# A nanobody against the helices of FliS

A tryptophan, flanked by aliphatic and charged side chains, marks this helical site on FliS, a flagellar secretion chaperone from unclassified Acidobacteriota.

Target sequence: MVHASRAAQHYVQTQVRSSSPLELVVMLYDGAIRSVTTALDAMARGDIRTRRDAISKALAIVGELQGTLNMERGGEIAERLDALYTWMTDSIVEATVKQDPKPLEDVRRILDVLRDGWQQIAARPVPEPVA

Starting nanobody: QVQLQESGGGLVQAGGSLRLSCAASGRISRTVSMGWFRQAPGKEREFVAAIILLIGATNYADSVKGRFTISRDNAKNTVYLQMNSLKPEDTAVYYCAASRGRPSEESADYWGQGTQVTVSS

All structures here are computed, and every verdict on binding is a prediction from a modeled interface, not a measurement. Numbering is sequential along each chain, without an antibody scheme. Substitutions are always in the binder, and target residues are labeled FliS. Each round starts from the parent, the best design so far, which is replaced only when outscored.

## CDR1 and CDR3 at the charged edges

What follows from Ser29 to Asp, Gly101 to Ser and Arg102 to Asn? The variant scores far below the parent and cannot be placed reliably. Asn cannot keep Arg102's salt bridge to FliS Glu94, and Asp29 would face FliS Glu76 and Glu79, so either charge change may hurt.

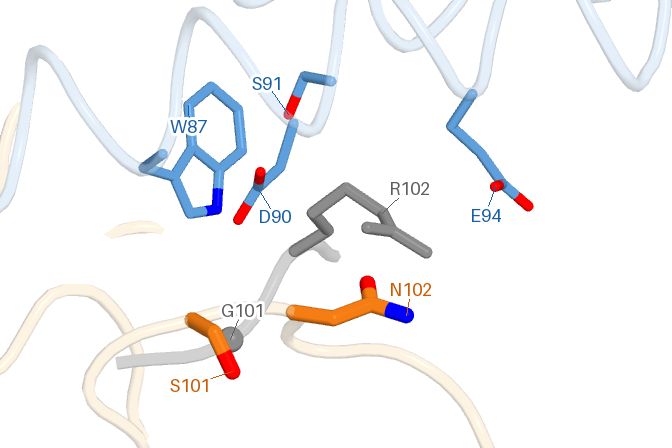
Arg102 to Asn and Gly101 to Ser are overlaid on the parent's pose near FliS Trp87 and Glu94, with old side chains gray, new ones orange and target residues blue. These views use one predicted model apiece and draw its polar contacts as dashes; only those that persist from model to model count as bonds in the text.

How about Ile28 to Thr, Ser29 to Leu and Pro103 to Phe? This one scores about level with the parent. Leu29 gives up serine's hydrogen bond to FliS Glu79 but lies against FliS Glu76, Glu79 and Arg80, perhaps an even trade.

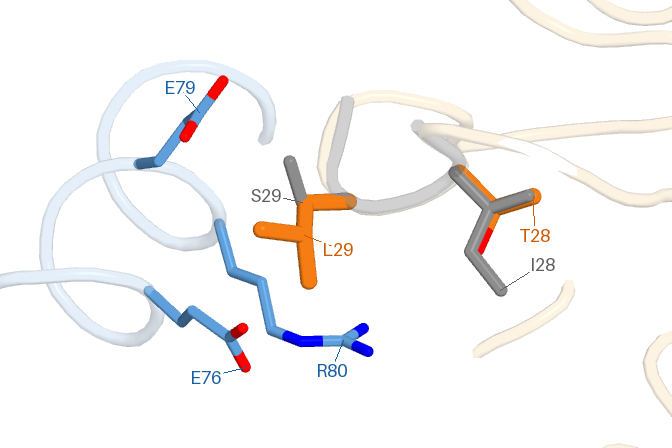
Ser29 to Leu and Ile28 to Thr appear beside FliS Glu76, Glu79 and Arg80.

## CDR2, CDR3 and the hydrophobic center

What do Ile28 to Arg, Ile55 to Val and Arg102 to Ser do? Together they score far below the parent, with an uncertain pose. Ile28 has no lasting contact to lose, so suspicion falls on removing Arg102's charge or trimming Ile55, which rests on FliS Asp106, Arg109 and Ile110.

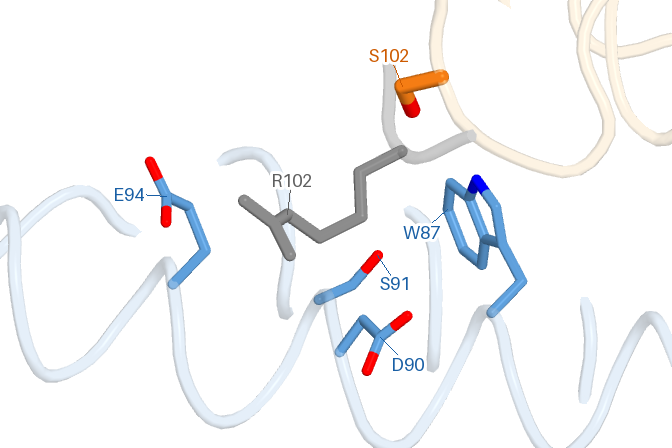
Arg102 to Ser is overlaid near FliS Ser91 and Glu94.

Where do Ala57 to Gln, Arg100 to Ile, Arg102 to Lys and Pro103 to Met lead? They score far below the parent, and no dependable pose emerges. Of the original four, only Arg102 does more than graze FliS. Lysine keeps its charge, so arginine's reach and forked tip may matter too.

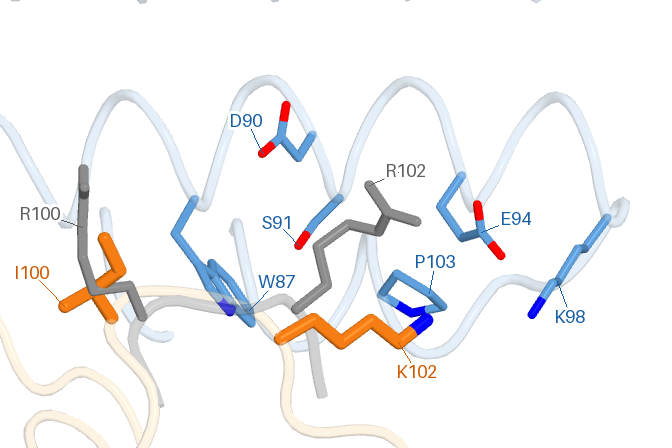
Arg102 to Lys and Arg100 to Ile are overlaid near FliS Trp87 and Glu94.

What of Ile55 to Gly, Arg102 to Gly, Pro103 to Tyr and Ser104 to Asn? The design scores far below the parent, without a settled pose. The glycines remove side chains that meet FliS Ile110 and Glu94, and probably loosen both loops.

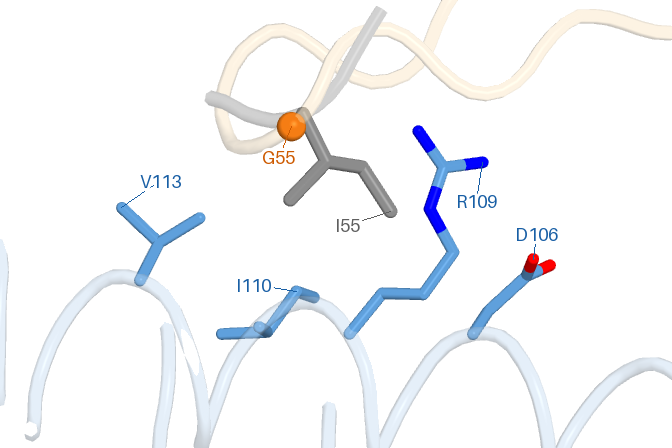
Ile55 to Gly is overlaid near FliS Arg109 and Ile110.

How do Leu54 to Val, Ile55 to Thr, Thr58 to Leu and Ser104 to Pro fare? They score far below the parent, and placement is unreliable. Leu54 normally nestles among FliS Leu84, Ile110, Val113 and Leu114. A shorter valine beside a polar threonine plausibly covers this greasy patch poorly.

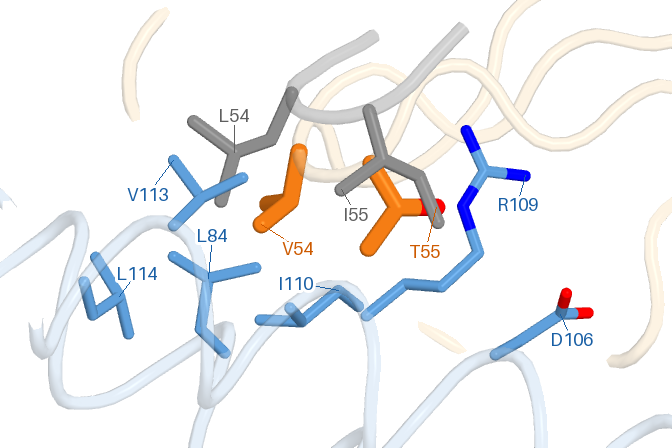
Leu54 to Val and Ile55 to Thr are overlaid near FliS Leu84, Ile110 and Leu114.

What happens with Ile28 to Thr, Pro103 to Ile and Ser104 to Ile? The variant scores roughly even with the parent. These positions at most brush FliS before or after, which may explain their tolerance.

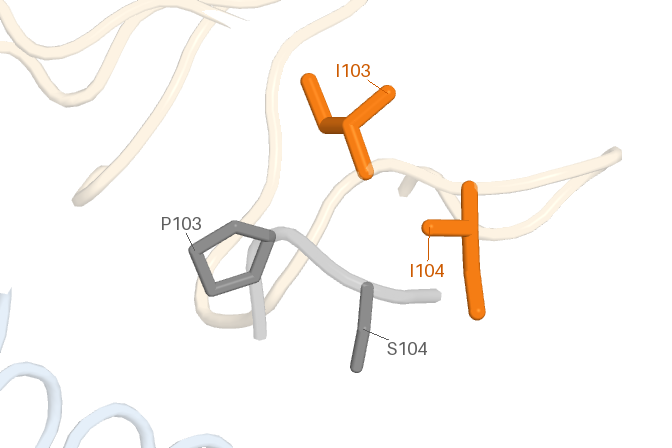
Pro103 to Ile and Ser104 to Ile are shown with no target residue close enough to draw.

And Ser29 to Thr, Leu54 to Phe, Ile55 to Val and Arg102 to His? This round scores far below the parent. The pose shifts: Phe54 moves toward FliS Ile77, Arg80 and Leu81, while Val55 covers FliS Ile110, Val113 and Leu114. His102 hydrogen-bonds to FliS Asp106 but lacks the bridge to FliS Glu94, one possible cost.

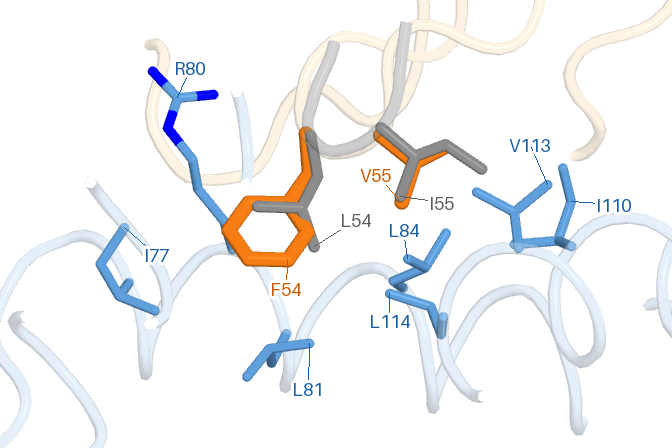
Leu54 to Phe and Ile55 to Val are shown in the new pose near FliS Leu81, Ile110 and Leu114.

What comes of Ile52 to Phe, Ile55 to Leu and Arg102 to Ser? They score far below the parent, yielding no trustworthy pose. A ring may crowd Ile52's spot against FliS Trp87 and Asp106, though losing Arg102 could suffice.

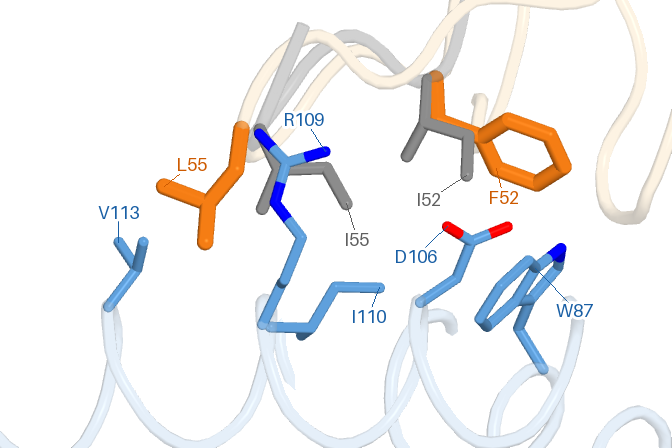
Ile55 to Leu and Ile52 to Phe are overlaid near FliS Trp87 and Ile110.

## Along the FliS helix from Glu76 to Glu94

How does the design respond to Ile28 to Thr, Ser29 to Val, Gly101 to Ser and Ser104 to Arg? It scores above the parent, and all four substitutions carry forward. Val29 exchanges a hydrogen bond for packing against FliS Glu76, Glu79 and Arg80, whose charged tips sit on nonpolar stems. Binder Thr58 also gains a backbone hydrogen bond to FliS Lys102. Leu29 packs similarly in a round with no gain, so Val29's contacts alone do not explain the result.

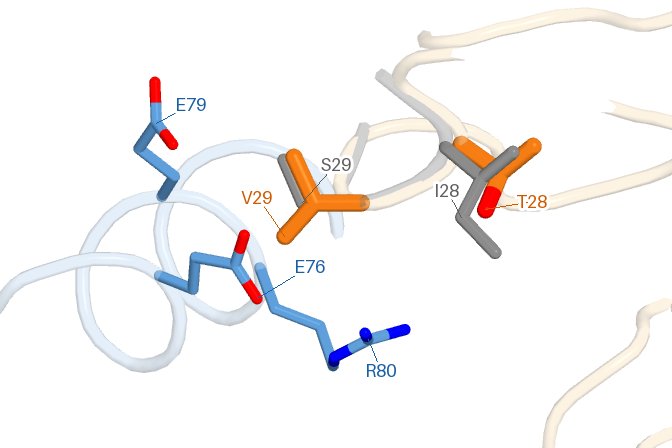
Ser29 to Val and Ile28 to Thr appear beside FliS Glu76, Glu79 and Arg80.

From this parent, what do Val32 to Ile, Ile52 to Met, Ser101 to Tyr and Arg102 to Leu bring? The variant scores far below it, with its pose unresolved. All four positions border FliS Trp87, where extra bulk may fit badly. Leucine also cannot reproduce Arg102's polar links to FliS Ser91 and Glu94.

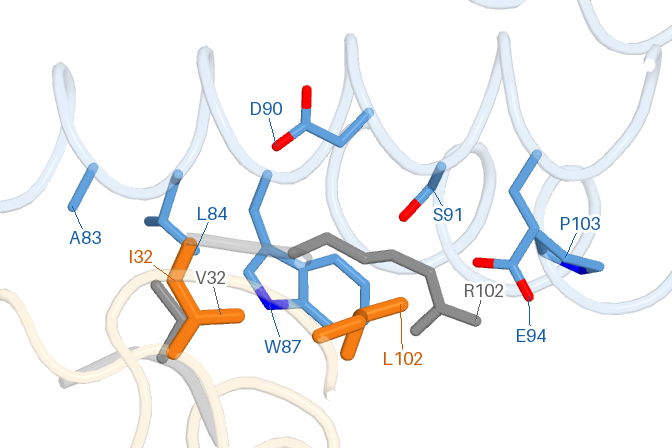
Arg102 to Leu and Val32 to Ile are overlaid near FliS Ala83, Trp87 and Glu94.

What about Arg30 to Trp, Leu54 to Phe, Arg100 to Ser and Arg102 to Leu? These score far below the parent and give no reliable placement. Arg30's salt bridge to FliS Asp82 and Arg102's to FliS Glu94 both become impossible, likely removing an anchor on each side of the tryptophan.

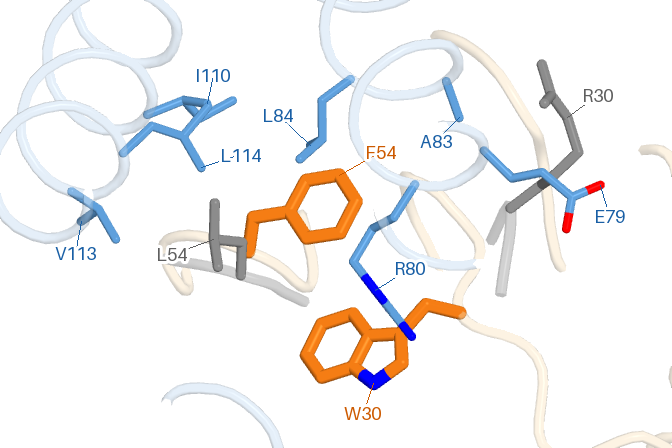
Leu54 to Phe and Arg30 to Trp are overlaid near FliS Glu79, Ala83 and Leu84.

Where do Val29 to Ser, Ser33 to Ala and Ala57 to Asp land? They score below the parent. Asp57 gains a salt bridge to FliS Arg109, and Ser29 recovers its hydrogen bond while losing packing. The binder shifts, however, and Leu54 leaves FliS Val113 and Leu114. The new polar contacts may not repay that lost cover.

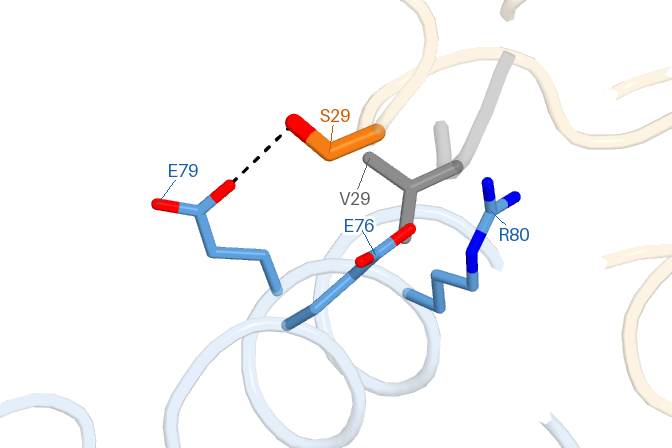
Val29 to Ser appears beside FliS Glu76, Glu79 and Arg80.

## CDR2 and the patch around FliS Ile110

What results from Leu54 to Tyr, Ile55 to Gln, Thr58 to Glu and Arg100 to Phe? The design scores far below the parent, and its pose is doubtful. Polar groups at 54 and 55 probably suit the patch of FliS Leu84, Ile110, Val113 and Leu114 poorly, since burying them there costs hydrogen bonds to water.

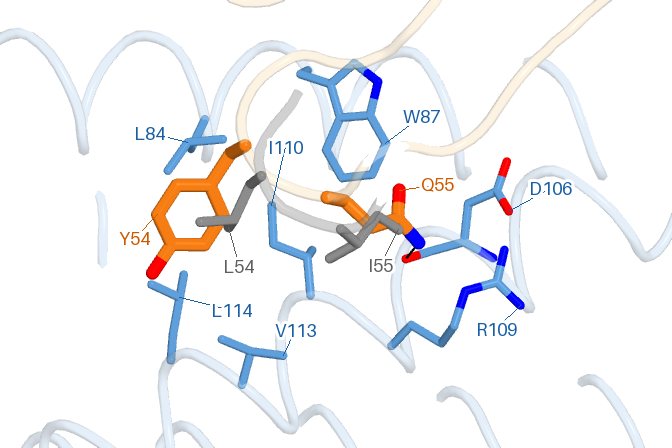
Leu54 to Tyr and Ile55 to Gln appear near FliS Leu84, Ile110 and Val113.

How do Arg27 to Pro, Leu54 to Tyr and Glu105 to Asp compare? They score far below the parent. Tyr54 meets FliS Arg80 and Leu84 but abandons FliS Val113 and Leu114, and Pro27 forfeits a salt bridge to FliS Glu79. Asp105 preserves the bridge to FliS Lys98, making the other two likelier causes.

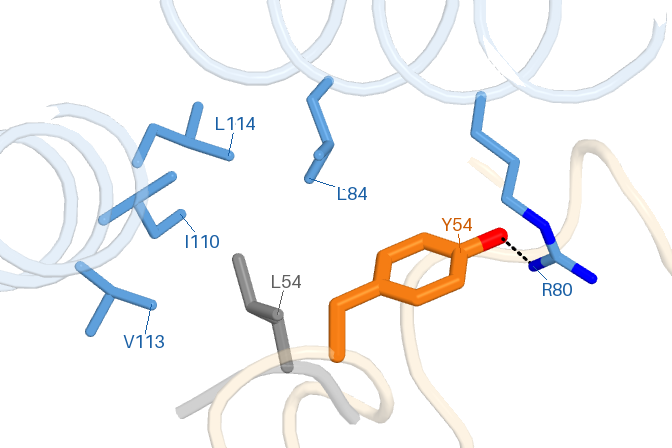
Leu54 to Tyr appears with FliS Arg80, Leu84, Val113 and Leu114.

What is the effect of Ile55 to Val, Ser107 to Asn and Ala108 to Ile? The variant scores above the parent and replaces it, keeping all three. In a shifted pose, Val55 covers FliS Ile110, Val113 and Leu114, giving up isoleucine's contacts with FliS Asp106 and Arg109. Binder Leu54 moves onto FliS Arg80 and Leu81, and binder Thr28 gains a backbone hydrogen bond to that arginine.

Positions 107 and 108 make no lasting contact, so valine is the likeliest contributor, though it is never tested alone. Its earlier, low-scoring appearances both coincide with losing Arg102.

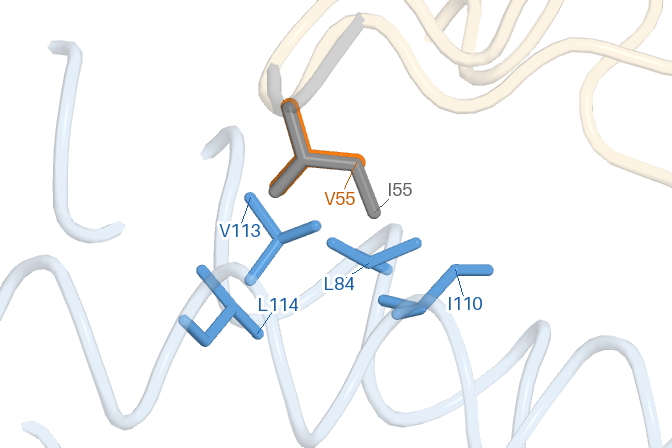
Ile55 to Val is shown in the new pose against FliS Ile110, Val113 and Leu114.

What do Val29 to Tyr, Ile52 to Glu and Arg104 to Tyr yield? This combination scores far below the new parent. Tyr29 keeps valine's partners, and Glu52 still meets FliS Trp87 and Ile110, probably a costly place for a charge. Tyr104 reduces a salt bridge with FliS Glu94 to a hydrogen bond, and the binder's hydrogen bonds to FliS Arg80 and Arg109 disappear.

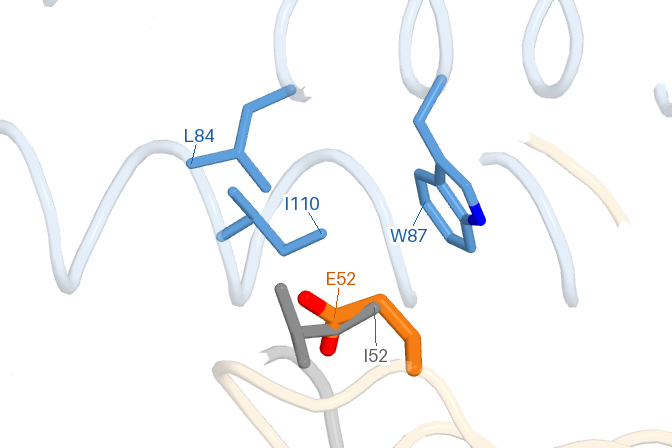
Ile52 to Glu appears among FliS Leu84, Trp87 and Ile110.

## The whole interface

The best design scores far above the start, with a confidently predicted interface. It carries Ile28 to Thr, Ser29 to Val, Ile55 to Val, Gly101 to Ser, Ser104 to Arg, Ser107 to Asn and Ala108 to Ile.

Final sequence: QVQLQESGGGLVQAGGSLRLSCAASGRTVRTVSMGWFRQAPGKEREFVAAIILLVGATNYADSVKGRFTISRDNAKNTVYLQMNSLKPEDTAVYYCAASRSRPREENIDYWGQGTQVTVSS

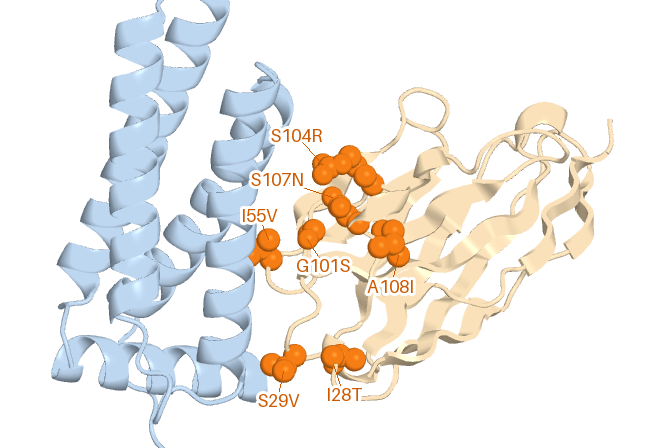
The final complex shows FliS in pale blue and the binder in pale orange, with changed side chains as orange spheres.

The predictions favor an aliphatic center: binder Val32 and Ile52 against FliS Trp87, Leu54 against FliS Leu81 and Leu84, and Val55 over FliS Ile110, Val113 and Leu114. Around it they favor arginines facing acids, with binder Arg30 at FliS Asp82, Arg102 at FliS Glu94 and Asp106, and Arg104 also at FliS Glu94. Binder position 29 accepts a modest nonpolar side chain, while 28 and 103 tolerate some change.

They disfavor replacing Arg102, even with lysine, putting an aromatic ring at 54, or bringing polar or charged groups into the center at 52 and 55. Because every round combines substitutions, each of these preferences is an inference.